# Side-chain swaps in a nanobody against an NTF2 family protein

The starting design is a nanobody whose three binding loops, led by CDR3, sit against a largely hydrophobic surface of a nuclear transport factor 2 (NTF2) family protein from an unclassified Nitrospira. None of these binders has been made or assayed; all structures and binding effects are predictions.

Target sequence: MNAALMDAKQLASRYMHIVFENGDLDELYQIFHPALQFEGPLFKFASAEEYIEALKNSPPEHFGYEMIYAFEHDTTTCLIYRFTKPGVTTTMAQTFEVHHNRITHIHLIFDSSALQT

Starting nanobody: QVQLVESGGGLVQAGGSLRLSCAASRRTSSNFILAWFRQAPGKEREFVAKIIIVGGIITYGDSVKGRFTISRDNAEYLVYLQMDSLKPEDTAVYYCAAISALPLLFGNGEFDYWGQGTQVTVSS

Numbering is sequential along each chain, with no antibody scheme. The binder's Ala101, Leu102, Leu104, Leu105 and Phe106 cover nonpolar target side chains, while its CDR3 backbone hydrogen-bonds to target Lys85. Binder Asn31 in CDR1, with Ile52 and Val54 in CDR2, meets the target loop from Leu42 to Phe45.

Each trial swaps binder residues in the template, the best design so far, and is judged against it.

## Trial 1: Asn31Val, Ala101Val and Leu102Tyr

What happens when CDR1 loses an amide and two CDR3 residues grow? The design ranks far worse. All three original residues touch target Phe43, and Asn31 also hydrogen-bonds to the backbone of target Lys44. Crowding or loss of that bond could be responsible, but the variant has no reliable pose to inspect.

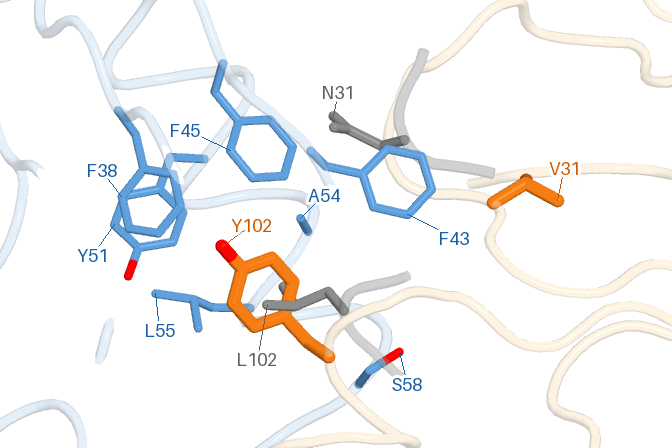
Leu102Tyr and Asn31Val near target Phe43, Phe45 and Leu55, with old side chains gray, new ones orange and target residues blue. Each close-up shows one of several predicted models, with close polar atoms joined by dashes; the discussion ignores those that don't recur across predictions.

## Trial 2: Leu105Phe

How does an aromatic ring fare at this CDR3 position? It is expected to reduce affinity. Leu105 fits among target Phe43, Phe83, Met92 and Leu115. Phenylalanine may be too bulky there, although its placement is uncertain.

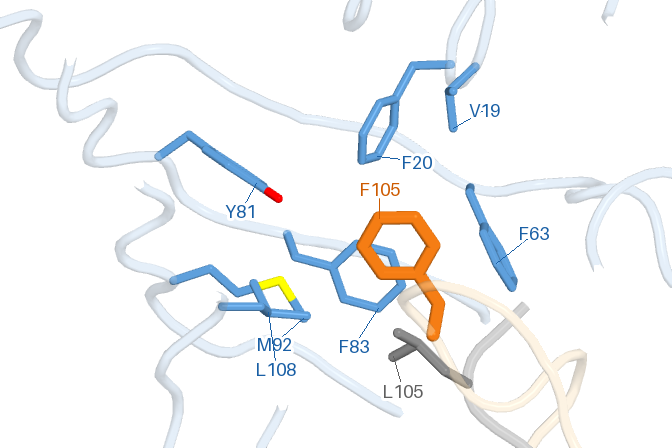
Leu105Phe beside target Phe20, Phe83 and Met92.

## Trial 3: Phe106Asp and Gly107Ser

What do two polar side chains do in CDR3? They rank far worse, leaving no dependable pose. Phe106 lies against target Phe20, Leu55, Phe63 and Phe83, where burying a charge is probably costly. Serine might also disturb the backbone bond from Gly107 to target Lys85.

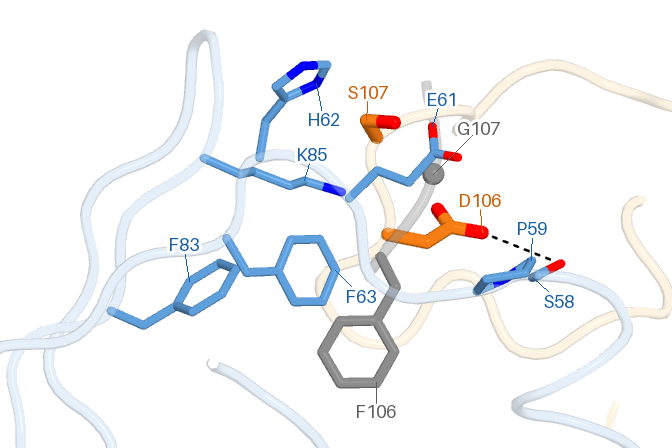
Phe106Asp and Gly107Ser near target Phe63, Phe83 and Lys85.

## Trial 4: Phe106Ile

What if the ring alone gives way to a branched hydrophobe? Predicted affinity falls sharply. The new contacts are uncertain, but hydrophobicity alone seems insufficient: isoleucine lacks the reach and flat face that Phe106 offers target Phe63 and Phe83.

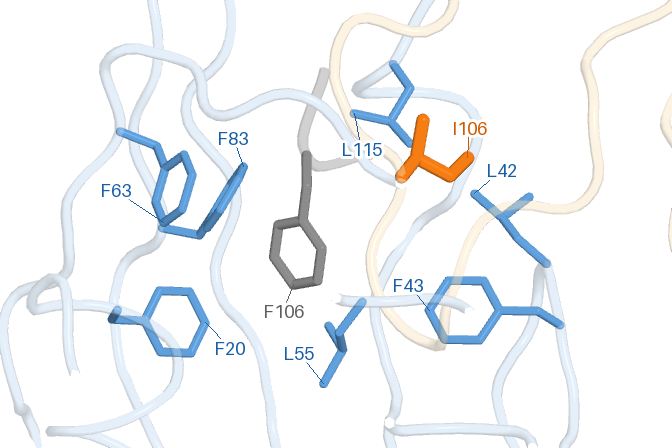
Phe106Ile, laid onto the template's pose, among target Phe20, Leu55, Phe63 and Phe83.

## Trial 5: Asn31His, Phe106Trp and Gly107Ile

How do larger residues in CDR1 and CDR3 compare? Together they rank far worse, and the binder cannot be placed confidently. Asn31 and Gly107 supply hydrogen bonds in the template, and Phe106 fills a pocket that tryptophan may overfill. Any of the swaps could be to blame.

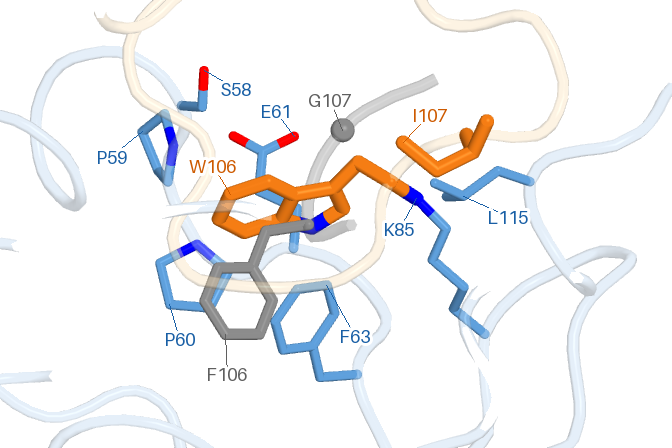
Phe106Trp and Gly107Ile near target Pro59, Phe63 and Lys85.

## Trial 6: Asn31Leu

What follows when this CDR1 amide becomes a similarly sized hydrocarbon? The swap is expected to reduce affinity greatly. Asn31 rests on target Phe43 and Phe45 while bonding to the Lys44 backbone. Leucine's side chain cannot hydrogen-bond, a plausible cause, though no trustworthy pose confirms it.

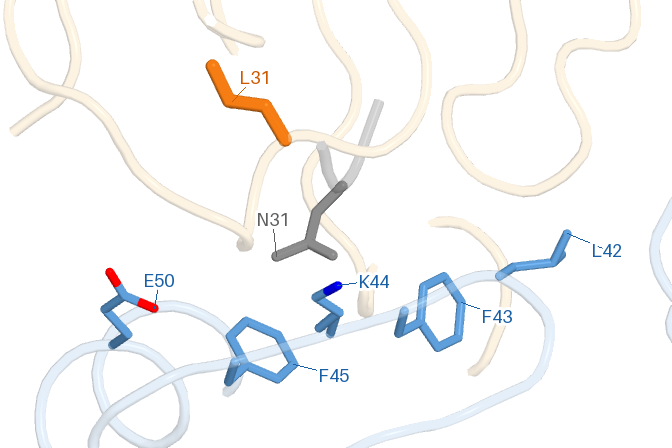
Asn31Leu beside target Phe43, Lys44 and Phe45.

## Trial 7: Val54Leu and Gly107Tyr

Where does added bulk in CDR2 and CDR3 leave the design? It ranks far worse, with its pose unresolved. Val54 lies along target Leu42, Phe43 and Lys44, and Gly107 bonds to target Lys85. Tyrosine may distort a turn that needs glycine, but the swaps are not separated here.

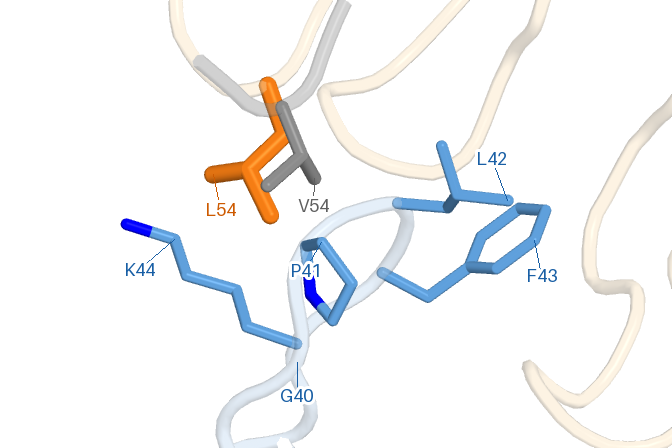
Val54Leu beside target Leu42, Phe43 and Lys44.

## Trial 8: Leu104Ser and Phe106Ile

What comes of shrinking two CDR3 side chains? A large loss of affinity is predicted, and no clear pose emerges. Serine would probably give up Leu104's packing against target Leu115, but Phe106Ile alone already does serious damage.

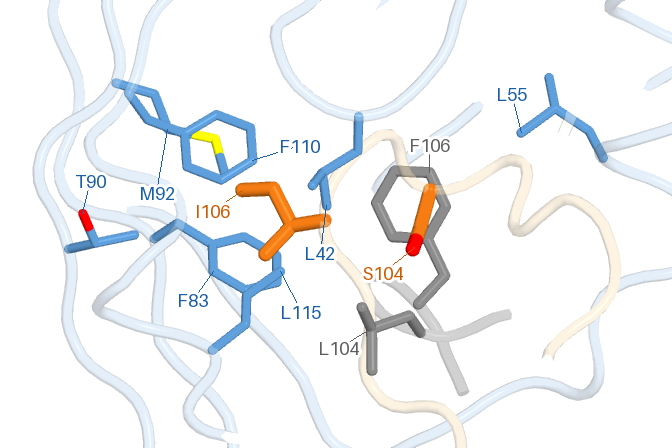
Phe106Ile and Leu104Ser, laid onto the template's pose, near target Leu55, Phe83 and Leu115.

## Trial 9: Lys50Tyr and Ala101Met

How does a CDR2 ring combine with a longer CDR3 side chain? The pair ranks far worse. Lys50 only grazes target Thr117, whereas Ala101 sits against target Leu42 and Phe43. Methionine may lack room there, though the new arrangement is uncertain.

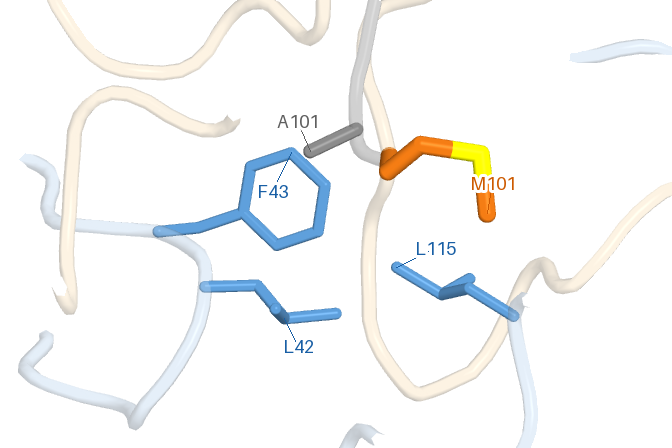
Ala101Met near target Leu42, Phe43 and Leu115.

## Trial 10: Pro103Ser

What does replacing the CDR3 proline do? It is expected to enhance affinity greatly. Proline scarcely reaches target Ser58, while serine hydrogen-bonds to it. Removing the proline ring may matter as well, by letting the loop settle. This design becomes the template.

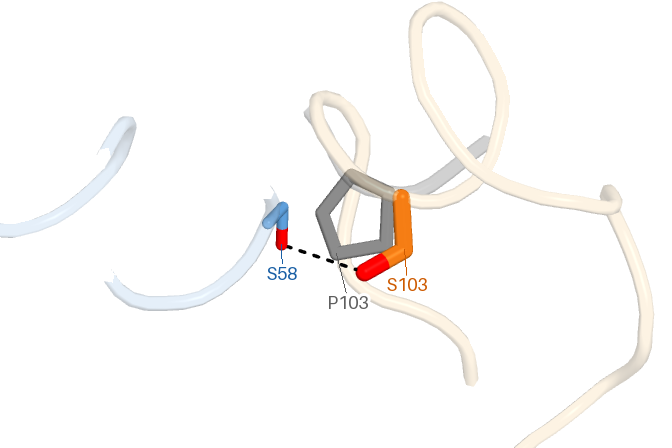
Pro103Ser beside target Ser58.

## Trial 11: Leu34Met, Ile99Gln and Phe111Tyr

What is the effect of swaps at the edges of CDR1 and CDR3? The ranking stays about the same. None of these positions holds a lasting target contact before or after. Binder Leu105 gains packing against target Met92 and Phe110 without evident benefit, and the template is kept.

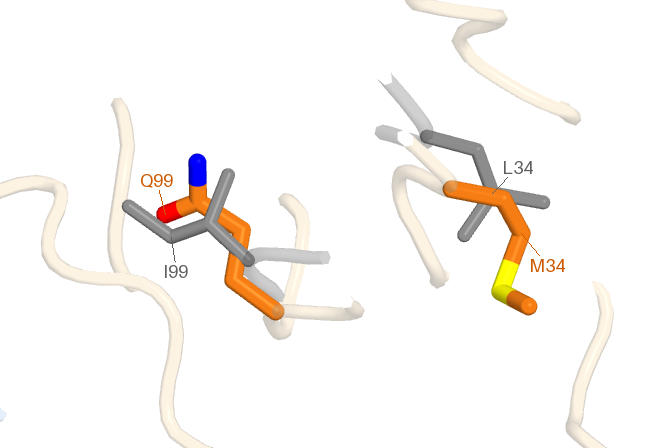
Leu34Met and Ile99Gln, with no target residue close enough to draw.

## Trial 12: Ile52Phe and Phe106Ser

What if CDR2 gains a ring while CDR3 loses one? The variant ranks far worse and has no convincing pose. Ile52 touches target Leu42, and Phe106 occupies the pocket around target Phe63 and Phe83. Serine probably leaves that pocket unfilled; the effect of Phe52 is unknown.

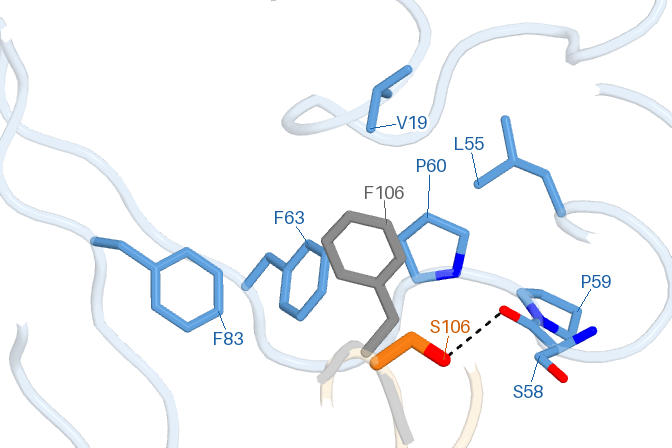
Phe106Ser near target Leu55, Phe63 and Phe83.

## Trial 13: Ala101Gly, Leu102Ile and Leu104Val

How does CDR3 respond to trimming and rebranching? The design ranks better. Gly101 loosens alanine's contact with target Leu42 and Phe43. Ile102 trades target Phe45 for Tyr51, keeping Phe43, Ala54 and Leu55. Val104 adds target Leu42 and Thr117 while retaining Leu115 and the bond to Lys85. The loop may fit more closely overall, though no single swap can be credited. All three enter the template.

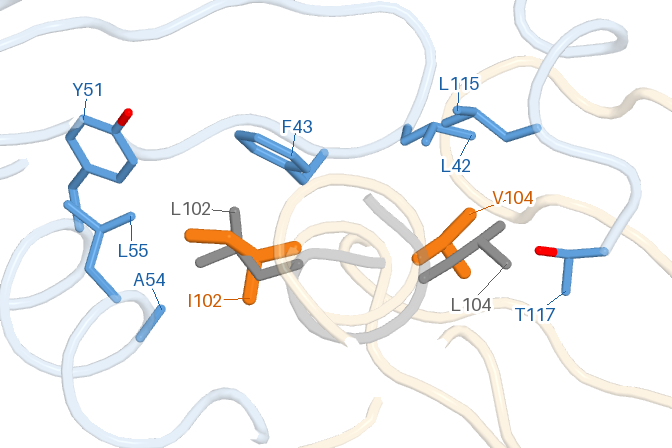
Leu102Ile and Leu104Val among target Leu42, Tyr51, Leu115 and Thr117.

## Trial 14: Ile52Thr, Phe106Met and Asp112Lys

What results from a polar CDR2 residue plus a flexible hydrophobe and a charge reversal in CDR3? Affinity is expected to drop steeply. Thr52 loses target Leu42. Met106 keeps target Leu55 and Phe63 but loses Val19, Phe20 and Phe83. Position 112 has no stable contact either way, so lost packing is the likelier cause.

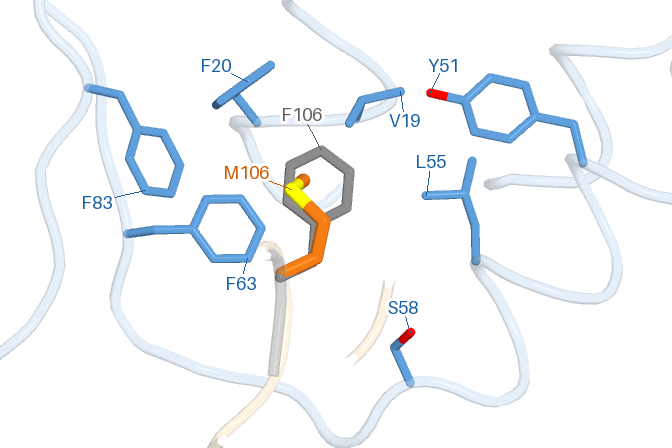
Phe106Met among target Val19, Phe20, Leu55, Phe63 and Phe83.

## Trial 15: Val54Thr, Gly101Ala and Leu105Gln

How do two polar swaps fare alongside a return to alanine? They rank worse. Thr54 exchanges target Leu42 and Phe43 for Lys44, while Ala101 regains its packing on the first two. Gln105 keeps the backbone bond to target Lys85 but trades Phe83 and Phe110 for Met92. Polar groups probably suit these oily surroundings poorly.

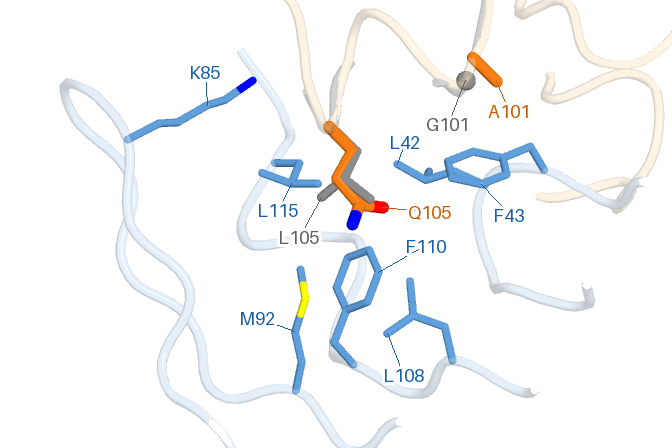
Leu105Gln and Gly101Ala near target Phe43, Met92 and Phe110.

## Trial 16: Asn31Phe and Ile57Gln

What do an aromatic in CDR1 and an amide in CDR2 bring? The design ranks far worse. Phe31 loses asparagine's packing and its bond to target Lys44, and Gln57 loses a faint contact with target Ser112. The pose shifts: binder Ser29 takes over the bond, but Ile52 and Val54 come off target Leu42. This suggests that Asn31 helps hold the binder in register.

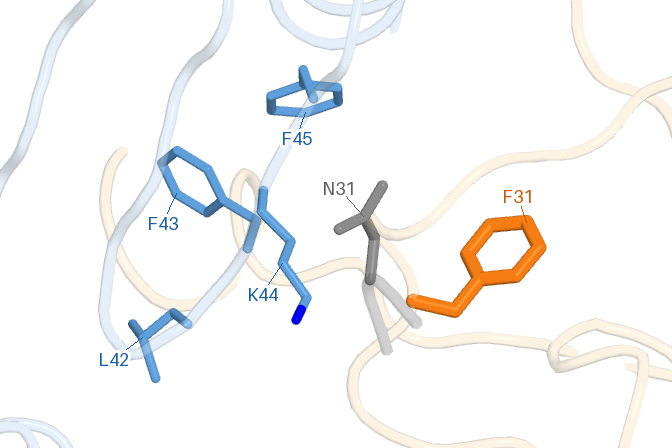
Asn31Phe near target Leu42, Phe43, Lys44 and Phe45.

## Trial 17: Ile52Val, Leu105Phe and Phe106Leu

What if neighboring CDR3 residues trade places while a CDR2 residue shrinks? The combination is expected to reduce affinity. Val52 still touches target Leu42. Phe105 gains target Phe20, Met92 and Leu108 but loses Phe110, and Leu106 loses target Val19 and Leu55. Wider contact at 105 apparently does not ensure a better fit.

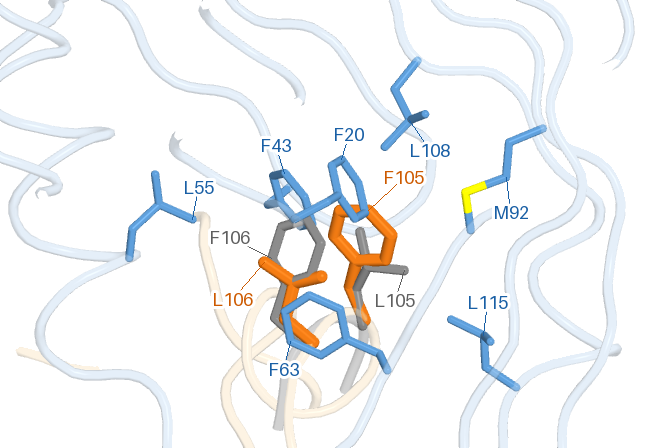
Phe106Leu and Leu105Phe among target Phe20, Leu55, Phe63 and Met92.

## Trial 18: Val54Leu and Ser103Val

How does extra hydrocarbon in CDR2 and CDR3 compare? It ranks better, and both swaps join the template. Leu54 keeps target Phe43 and exchanges Leu42 for Lys44. Ser103 by now only brushes target Ser58, Pro59 and Lys85, whereas Val103 rests against Ser58 and Pro59. Elsewhere, binder Ile102 gains target Phe45 and binder Phe106 loses target Phe20. Improved packing from either swap may explain the gain.

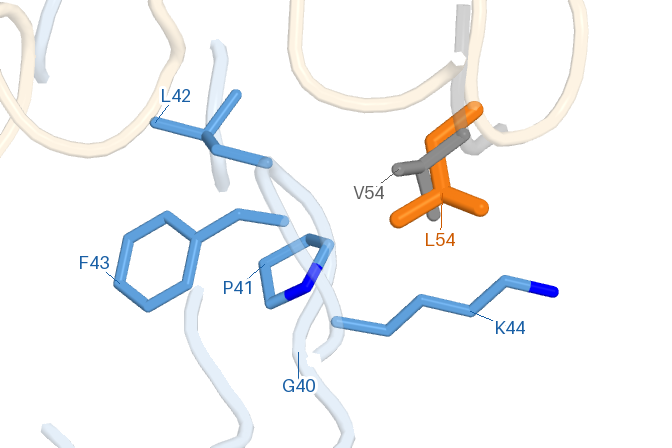
Val54Leu alongside target Leu42, Phe43 and Lys44.

## The final design and what the target wants

The design from trial 18 is the best overall and ranks far better than the start, with a confidently predicted interface. It carries Val54Leu, Ala101Gly, Leu102Ile, Pro103Val and Leu104Val.

Final nanobody: QVQLVESGGGLVQAGGSLRLSCAASRRTSSNFILAWFRQAPGKEREFVAKIIILGGIITYGDSVKGRFTISRDNAEYLVYLQMDSLKPEDTAVYYCAAISGIVVLFGNGEFDYWGQGTQVTVSS

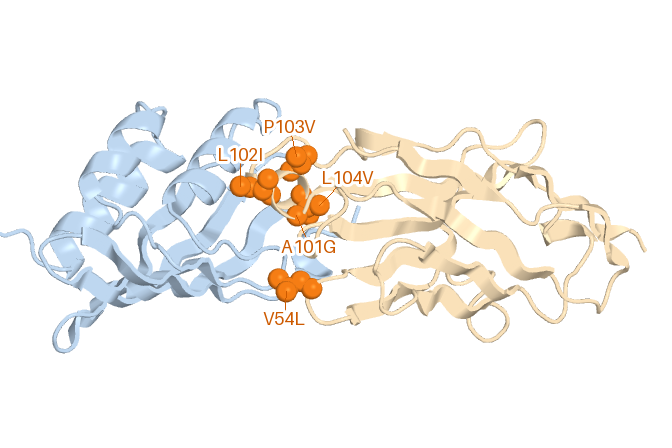
The final complex, with the target pale blue, the binder pale orange and side chains that differ from the start as orange spheres.

The predictions favor a hydrophobic CDR3 built around Phe106, which sits against target Val19, Leu55, Phe63 and Phe83. Beside it, they favor leucine at 105 and branched hydrophobes at 102 and 104, with the backbone of Val104, Leu105 and Gly107 bonding to target Lys85. Designs with serine or valine at 103 outrank those with proline, perhaps because the loop is freer to meet target Ser58 and Pro59.

Along the target loop from Leu42 to Phe45, they favor binder Asn31 for its hydrogen bond and aliphatic residues at 52 and 54.

The clearest things to avoid are replacing Phe106 or Asn31 and putting phenylalanine at 105, each supported by a single swap. Bulk at 101 or 107 and polar residues at 52, 54, 104 or 105 also look unfavorable, though that evidence comes only from combined swaps.